The target was the bacterial PRD domain protein EF_0829/AHA_3910.

Target sequence: MQLEDRLMILKEAGQIDEEVFTNVNKIIFMMKEEYNIELTEENGAMLVTHLSIALQRIKKGEIINQLDKEIFSQVKDNKFYKISEDIVNNIENLINVLIPFNEKVYIVMHLCALLEK

Starting antibody Fv, numbered sequentially along each chain: VH: QVQLQQSGPRLVRPSQTLSLTCAISGDSITNRFDSWSWIRQSPSRGLEWLGRTFYDGSLKNDYAVSVKSRITVNPDTSRNQFTLQLNSVTPEDTALYYCARWAIVRVGDTWTRRFYWGQGTLVTVSS VL: QSALTQPASVSGSPGQSITISCTGTSSNIGMYNRVNWYQQHPDKAPKVLLYEVSKRPSGVSSRFSGSKSGNTASLTISGLQAEDQADYHCSSLQLPEGRVFGGGTKLTVL

Predicted complex (target, then binder):
Amino acid sequence: MQLEDRLMILKEAGQIDEEVFTNVNKIIFMMKEEYNIELTEENGAMLVTHLSIALQRIKKGEIINQLDKEIFSQVKDNKFYKISEDIVNNIENLINVLIPFNEKVYIVMHLCALLEK
Amino acid sequence: QVQLQQSGPRLVRPSQTLSLTCAISGDSITNRFDSWSWIRQSPSRGLEWLGRTFYDGSLKNDYAVSVKSRITVNPDTSRNQFTLQLNSVTPEDTALYYCARWAIVRVGDTWTRRFYWGQGTLVTVSS
Amino acid sequence: QSALTQPASVSGSPGQSITISCTGTSSNIGMYNRVNWYQQHPDKAPKVLLYEVSKRPSGVSSRFSGSKSGNTASLTISGLQAEDQADYHCSSLQLPEGRVFGGGTKLTVL
Repeated sequence: MQLEDRLMILKEAGQIDEEVFTNVNKIIFMMKEEYNIELTEENGAMLVTHLSIALQRIKKGEIINQLDKEIFSQVKDNKFYKISEDIVNNIENLINVLIPFNEKVYIVMHLCALLEK
Repeated sequence: QVQLQQSGPRLVRPSQTLSLTCAISGDSITNRFDSWSWIRQSPSRGLEWLGRTFYDGSLKNDYAVSVKSRITVNPDTSRNQFTLQLNSVTPEDTALYYCARWAIVRVGDTWTRRFYWGQGTLVTVSS
Repeated sequence: QSALTQPASVSGSPGQSITISCTGTSSNIGMYNRVNWYQQHPDKAPKVLLYEVSKRPSGVSSRFSGSKSGNTASLTISGLQAEDQADYHCSSLQLPEGRVFGGGTKLTVL
């Protein structure tokens, strides 16, 4: 199964709409083309699923209310923190969506883990 | 700073393989956020991106759809260089070939893009 | 045929502002906000003037600015100078091709 197939399943199950589906595919392409991060089902299924659901949540005006302070502390100290922040900022620019801080922290956490490999 | 130095034959016969080398000095081909590309330019086609190699835990390639059946980009980490091989060339492959580096670099607290080009190699495909 | 359409030539006088257009489709310029502009003097490699529609790399004059509306990107050169006489190219991301280019525009400074 490829990541695009995963996204199609999420859309057909009603968990994301067409706009979010399109935006996540744009993000996958941008990350490969501009940051050399090739997302696959093996390395990216969890990130892509989380990102898809988070973007749908943001579109609905829903926000996550709590950020684990220990998670934020660990993420902030990661050597890939600054480049991962840049990736998220470019995601916002790419899809014209403002991502709330608490959502950014979890996305950055996943990006840091990918870059550690 | 970083320099890209191209080499390879300037005349190739039809049906043969065009092969060019881009040697890198001042930085490593395995820099994680860098893309190492081949781009060509001709009067009839203008600028045309052909393909690239990049490092994402291992060296990987992307190729343009128009040439993907004929192209190979070969990174060589021990020599810090990458090569273009374009098989089964025709006169339409006559062009000025560039290698290029597209980089993401940190300047102060911000990230910016830097772009580096080889000197260009005019390759003529003719009998 | 180029994937992006540029005028073949434009001209202007020193001190004027000129604009070069780059028209694509909803599958490239309209979709990605990832347009680059390149300046190329004779017998030289292209130099990137702008990336991501409007961002200038270090060392590029603020006289060069970029914008996008719908499927059309624009490069504007204000305060035109003789050294601006060159070929200008645009490019955009496009799935799955990667990056596609316009045919180029020759700018003549009169």

All structures and effects on binding described here were computed predictions, not measurements.

## Design 1: VH R32→K/D56→E

The backbone of VH R32 hydrogen-bonded to target N36, while VH D56 lay against target N36 and I37 and bonded to the E38 backbone. With R32→K/D56→E applied, predicted binding was roughly maintained, and the parent sequence stood. The lysine lost its bond, but the glutamate kept the backbone link to target E38, which may have helped preserve the fit.

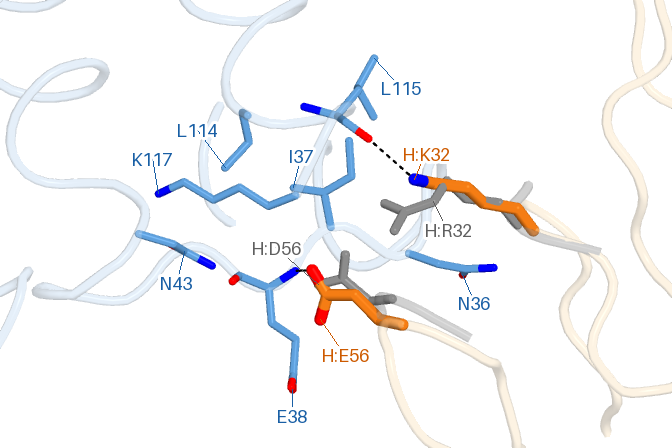
VH R32→K/D56→E near target N36, I37, E38 and L115, with old side chains gray, new ones orange and target residues blue. Dashes in these pictures mark polar contacts in a single prediction; some don't hold up in repeat predictions, and the text doesn't count them.

## Design 2: VH R32→P/F54→R

VH R32 and F54 both met target N36, through a backbone bond and by packing, respectively. R32→P/F54→R made predicted binding far weaker and was dropped. The complex could not be modelled reliably. Proline may have distorted CDR-H1, but either replacement could have been responsible.

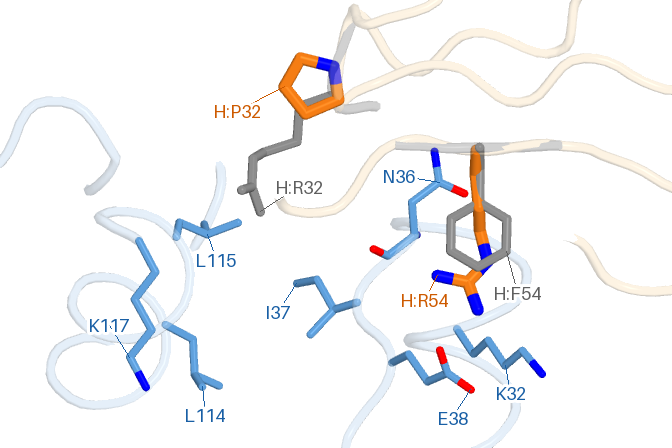
VH R32→P/F54→R superimposed on the parent's pose, near target K32, N36 and L115.

## Design 3: VH W102→R

VH W102, in CDR-H3, had no consistent contact with the target. W102→R was a large predicted improvement and gave the new parent sequence. The arginine rested on target E34 and hydrogen-bonded to the backbone of E33 and E34, while VH R113 left E34 for target Y35 and D86. A long, positive side chain probably suited this acidic patch and freed R113 to reach elsewhere.

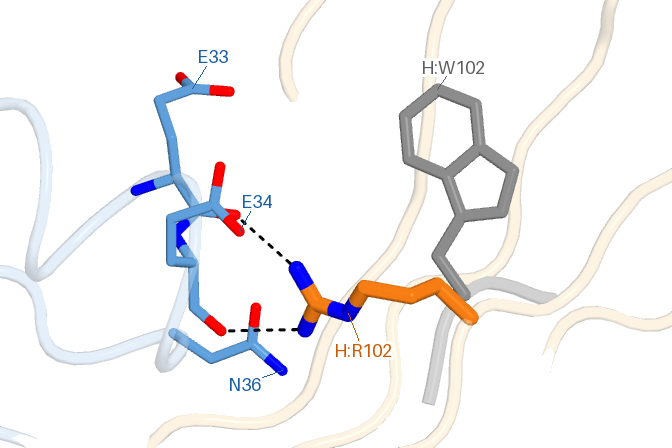
VH W102→R beside target E33, E34 and N36.

## Design 4: VH R113→I

VH R113, also in CDR-H3, now made a hydrogen bond to target Y35 and a salt bridge to D86. With R113→I applied, modelled binding was reduced, so arginine stayed. Isoleucine found no lasting partner, presumably lacking both reach and charge, and VH F33 lost its packing against target Y35 and L115.

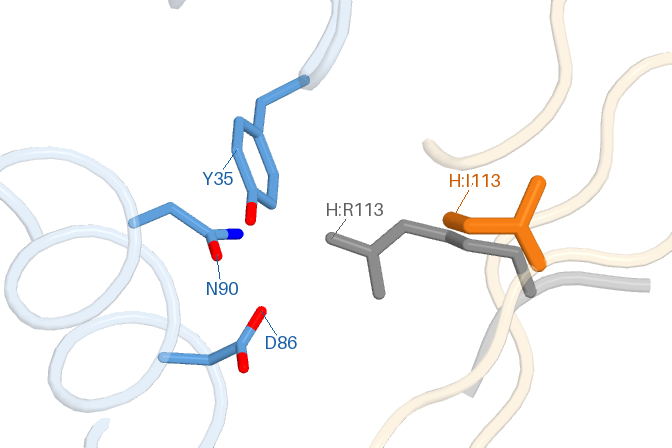
VH R113→I near target Y35, D86 and N90.

## Design 5: VH F33→S/VL Y32→L

VH F33, in CDR-H1, sat against target Y35, I83 and L115, and VL Y32, in CDR-L1, against target K26 and F29. The pair of replacements made predicted binding weaker and was discarded. Serine only grazed target N36, and leucine target L94. Losing aromatic packing was the likely cost, though neither site could be singled out.

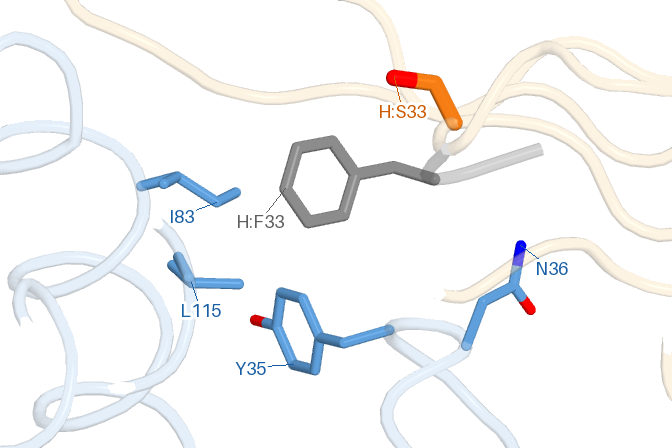
VH F33→S with target Y35, N36, I83 and L115.

## Design 6: VH R102→H

VH R102 held the backbone of target E33 and E34. R102→H was a predicted setback and was not kept. Histidine, like the original tryptophan, made no persistent contact, suggesting that a ring could not substitute for arginine's flexible reach and charged tip.

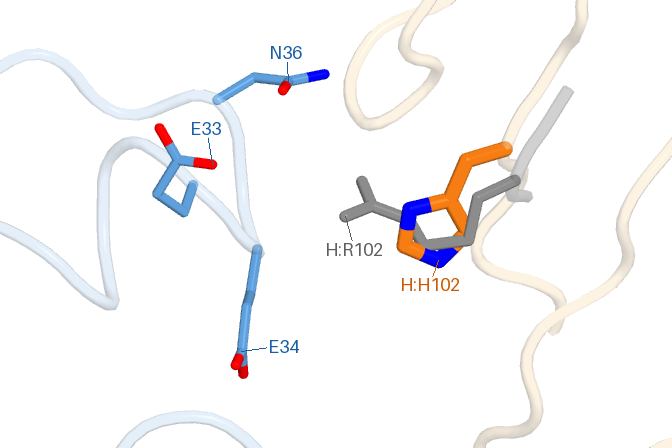
VH R102→H beside target E33, E34 and N36.

## Design 7: VL R34→L

VL R34, in CDR-L1, leaned on target E34 and hydrogen-bonded to target N93 and the N90 backbone. With R34→L applied, computed binding fell, leaving the parent sequence unchanged. Leucine touched target E33 and E34, which apparently did not make up for losing N90 and N93.

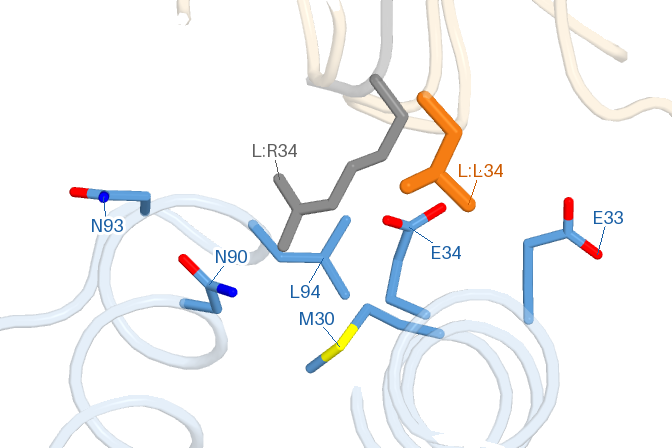
VL R34→L among target E33, E34, N90 and N93.

## Design 8: VH F54→H

VH F54, in CDR-H2, covered target N36. F54→H made modelled binding weaker, so phenylalanine remained. Histidine still lay against N36, and the contacts did not explain the loss. A smaller, more polar ring may simply have covered this surface less well.

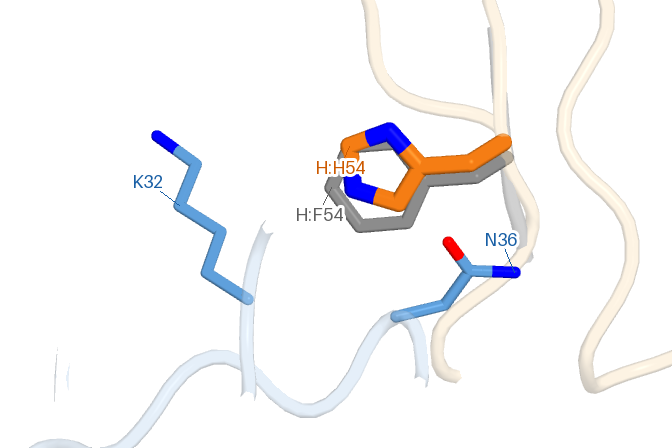
VH F54→H next to target K32 and N36.

## Design 9: VH F33→Q

VH F33, with its contacts to target Y35, I83 and L115, was this time replaced alone. F33→Q was a large predicted setback and was rejected. Glutamine only brushed target N36. This largely hydrophobic patch appeared to need a bulky nonpolar partner, consistent with the earlier design containing serine.

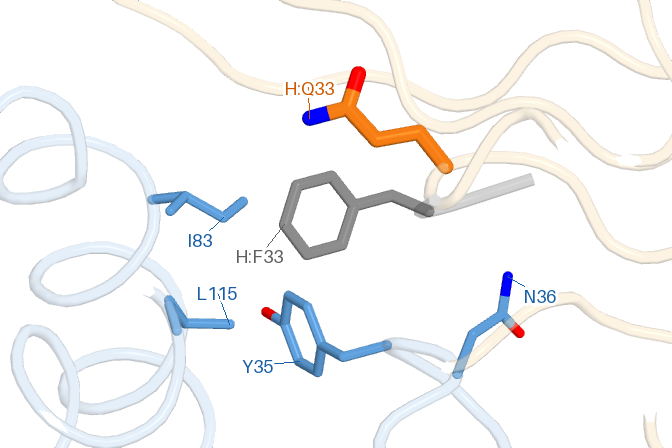
VH F33→Q with target Y35, N36, I83 and L115.

## Design 10: VH R52→T/VL L95→G

VH R52, in CDR-H2, hydrogen-bonded to target N36 and the K32 backbone, while VL L95, in CDR-L3, rested on target F29. With both replacements applied, predicted binding was reduced, and neither was kept. Threonine made no stable contact, and glycine scarcely reached F29. Either shortening could have accounted for the decline.

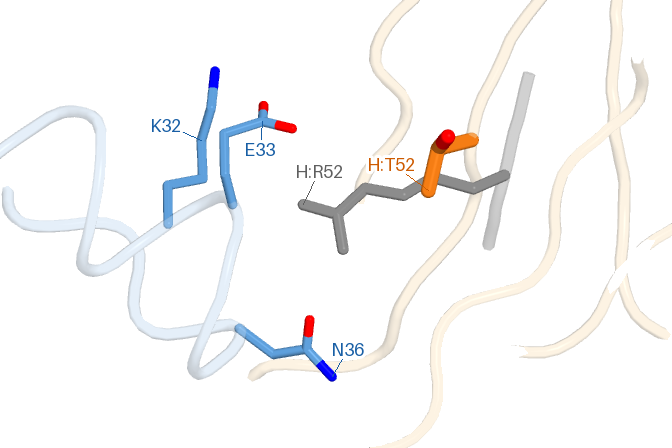
VH R52→T near target K32, E33 and N36.

## Design 11: VL R34→F

VL R34 still spanned target E34, N90 and N93. R34→F made predicted binding stronger and entered the parent sequence. The ring gave up arginine's hydrogen bonds but settled against target M30, E34 and N90, and VL Y32 gained contact with target L94. Since leucine had fared poorly, the benefit probably came from a broad, flat face more than from hydrophobicity alone.

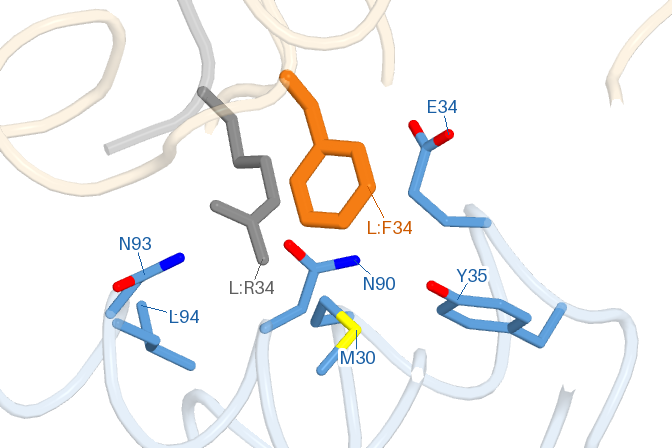
VL R34→F among target M30, E34, N90, N93 and L94.

## Design 12: VH R52→L/F54→Y

Both residues engaged target K32 and N36, VH R52 through hydrogen bonds and VH F54 through packing. R52→L/F54→Y was a computed setback and was set aside. Tyrosine kept the ring's contacts and added target E38, whereas leucine only skimmed target K32 and E33. The missing arginine bonds were a plausible cause, although R52 was never replaced alone.

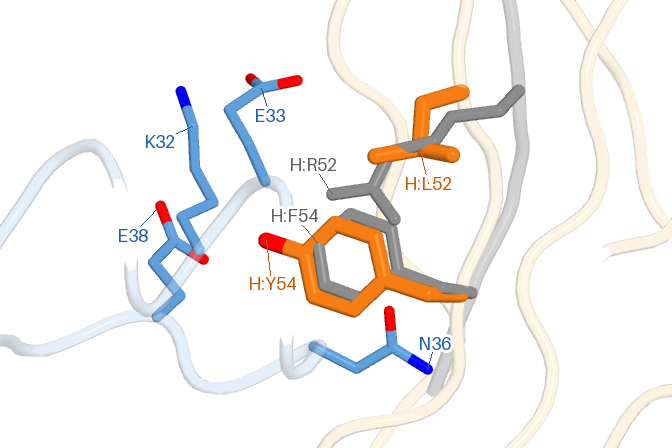
VH R52→L/F54→Y beside target K32, E33, N36 and E38.

## Design 13: VL F34→H

VL F34 lay against target M30, E34 and N90. With F34→H applied, expected binding was reduced, so phenylalanine stayed. Histidine retained the packing on M30 and E34 and hydrogen-bonded to N90. That bond was apparently worth less than coverage by a larger, nonpolar ring.

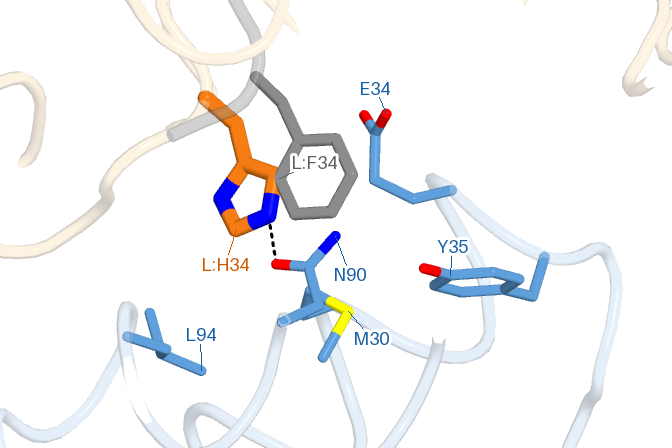
VL F34→H among target M30, E34 and N90.

## Design 14: VL M31→G/L95→E

VL M31, in CDR-L1, touched target K26, and VL L95 touched target F29. M31→G/L95→E made predicted binding stronger, and both were carried forward. The glycine backbone hydrogen-bonded to K26, glutamate kept the F29 contact, and VH R32 engaged target L115. Glycine may have relaxed its loop, or glutamate may have suited a partly exposed edge, but their contributions were not separated.

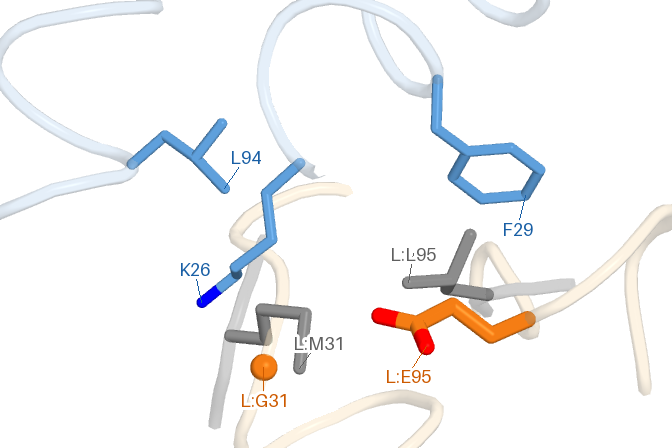
VL M31→G/L95→E near target K26, F29 and L94.

## Design 15: VH S35→V/VL Q94→L

VH S35 and VL Q94 made only glancing contact with target N36 and F29, respectively. Replacing them was a predicted setback, and the parent sequence stood. The new side chains were just as peripheral, but VH R52 lost its bond to target N36 and VH D56 its contact with target I37, suggesting an indirect disturbance of CDR-H2.

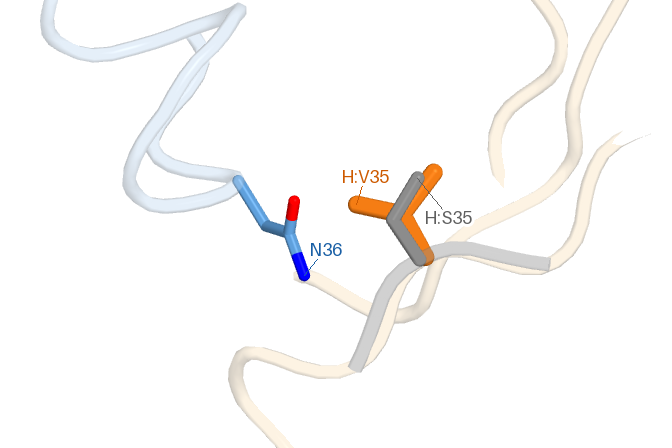
VH S35→V next to target N36.

## Design 16: VH F54→W

VH F54 rested on target K32 and N36. F54→W made little difference to modelled binding and was not adopted. Tryptophan kept both contacts and bonded to the N36 backbone, but VH D56 lost its hold on target N36, I37 and E38. Gain and loss may have cancelled.

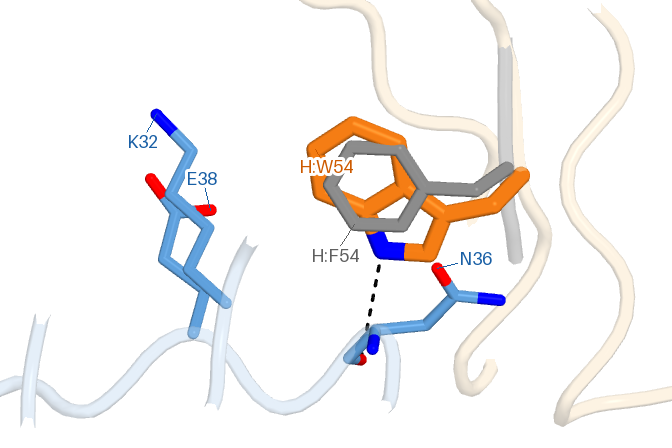
VH F54→W beside target K32, N36 and E38.

## Design 17: VH F33→S/VL L93→N

VH F33 covered target I83 and L115, while VL L93, in CDR-L3, met target F29 and E33. With both replacements applied, predicted binding was reduced, and the pair was dropped. Serine again left the hydrophobic patch, and asparagine retained only F29. Reduced nonpolar packing at either site was the likely reason.

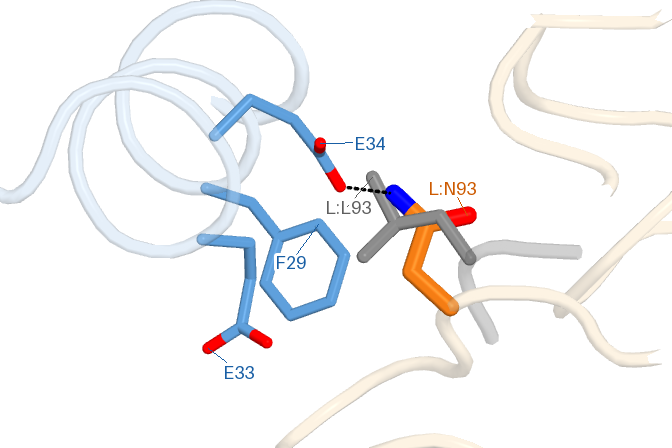
VL L93→N near target F29, E33 and E34.

## The best design and the target's preferences

Design 14 was the best overall, with predicted binding far better than at the start. It combined VH W102→R with VL M31→G/R34→F/L95→E.

Final sequence: VH: QVQLQQSGPRLVRPSQTLSLTCAISGDSITNRFDSWSWIRQSPSRGLEWLGRTFYDGSLKNDYAVSVKSRITVNPDTSRNQFTLQLNSVTPEDTALYYCARRAIVRVGDTWTRRFYWGQGTLVTVSS VL: QSALTQPASVSGSPGQSITISCTGTSSNIGGYNFVNWYQQHPDKAPKVLLYEVSKRPSGVSSRFSGSKSGNTASLTISGLQAEDQADYHCSSLQEPEGRVFGGGTKLTVL

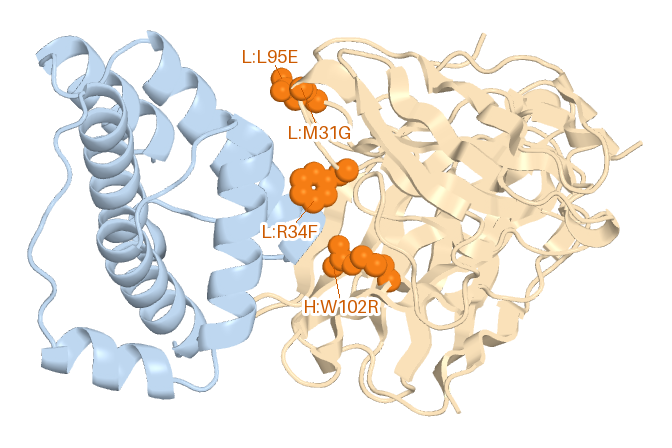
The final complex, with the target pale blue, the binder pale orange and the side chains that differ from the start as orange spheres.

The predictions favored long, positive side chains facing the target's acidic residues and backbone: VH R102 at target E34, VH R113 at target Y35 and D86, and, less certainly, VH R52 at target K32, E33 and N36. They also favored large nonpolar rings, with VH F33 on target I83 and L115, VL F34 on target M30, E34 and N90, and phenylalanine or tryptophan at VH 54 over target K32 and N36. Around target K26 and F29 they preferred VL G31, Y32, L93 and E95, on evidence from paired replacements only.

They disfavored shortening those arginines, putting polar residues at VH 33, and using leucine at VL 34 or histidine at VH 54, VH 102 or VL 34. Proline at VH 32 combined with arginine at VH 54 was especially unfavorable.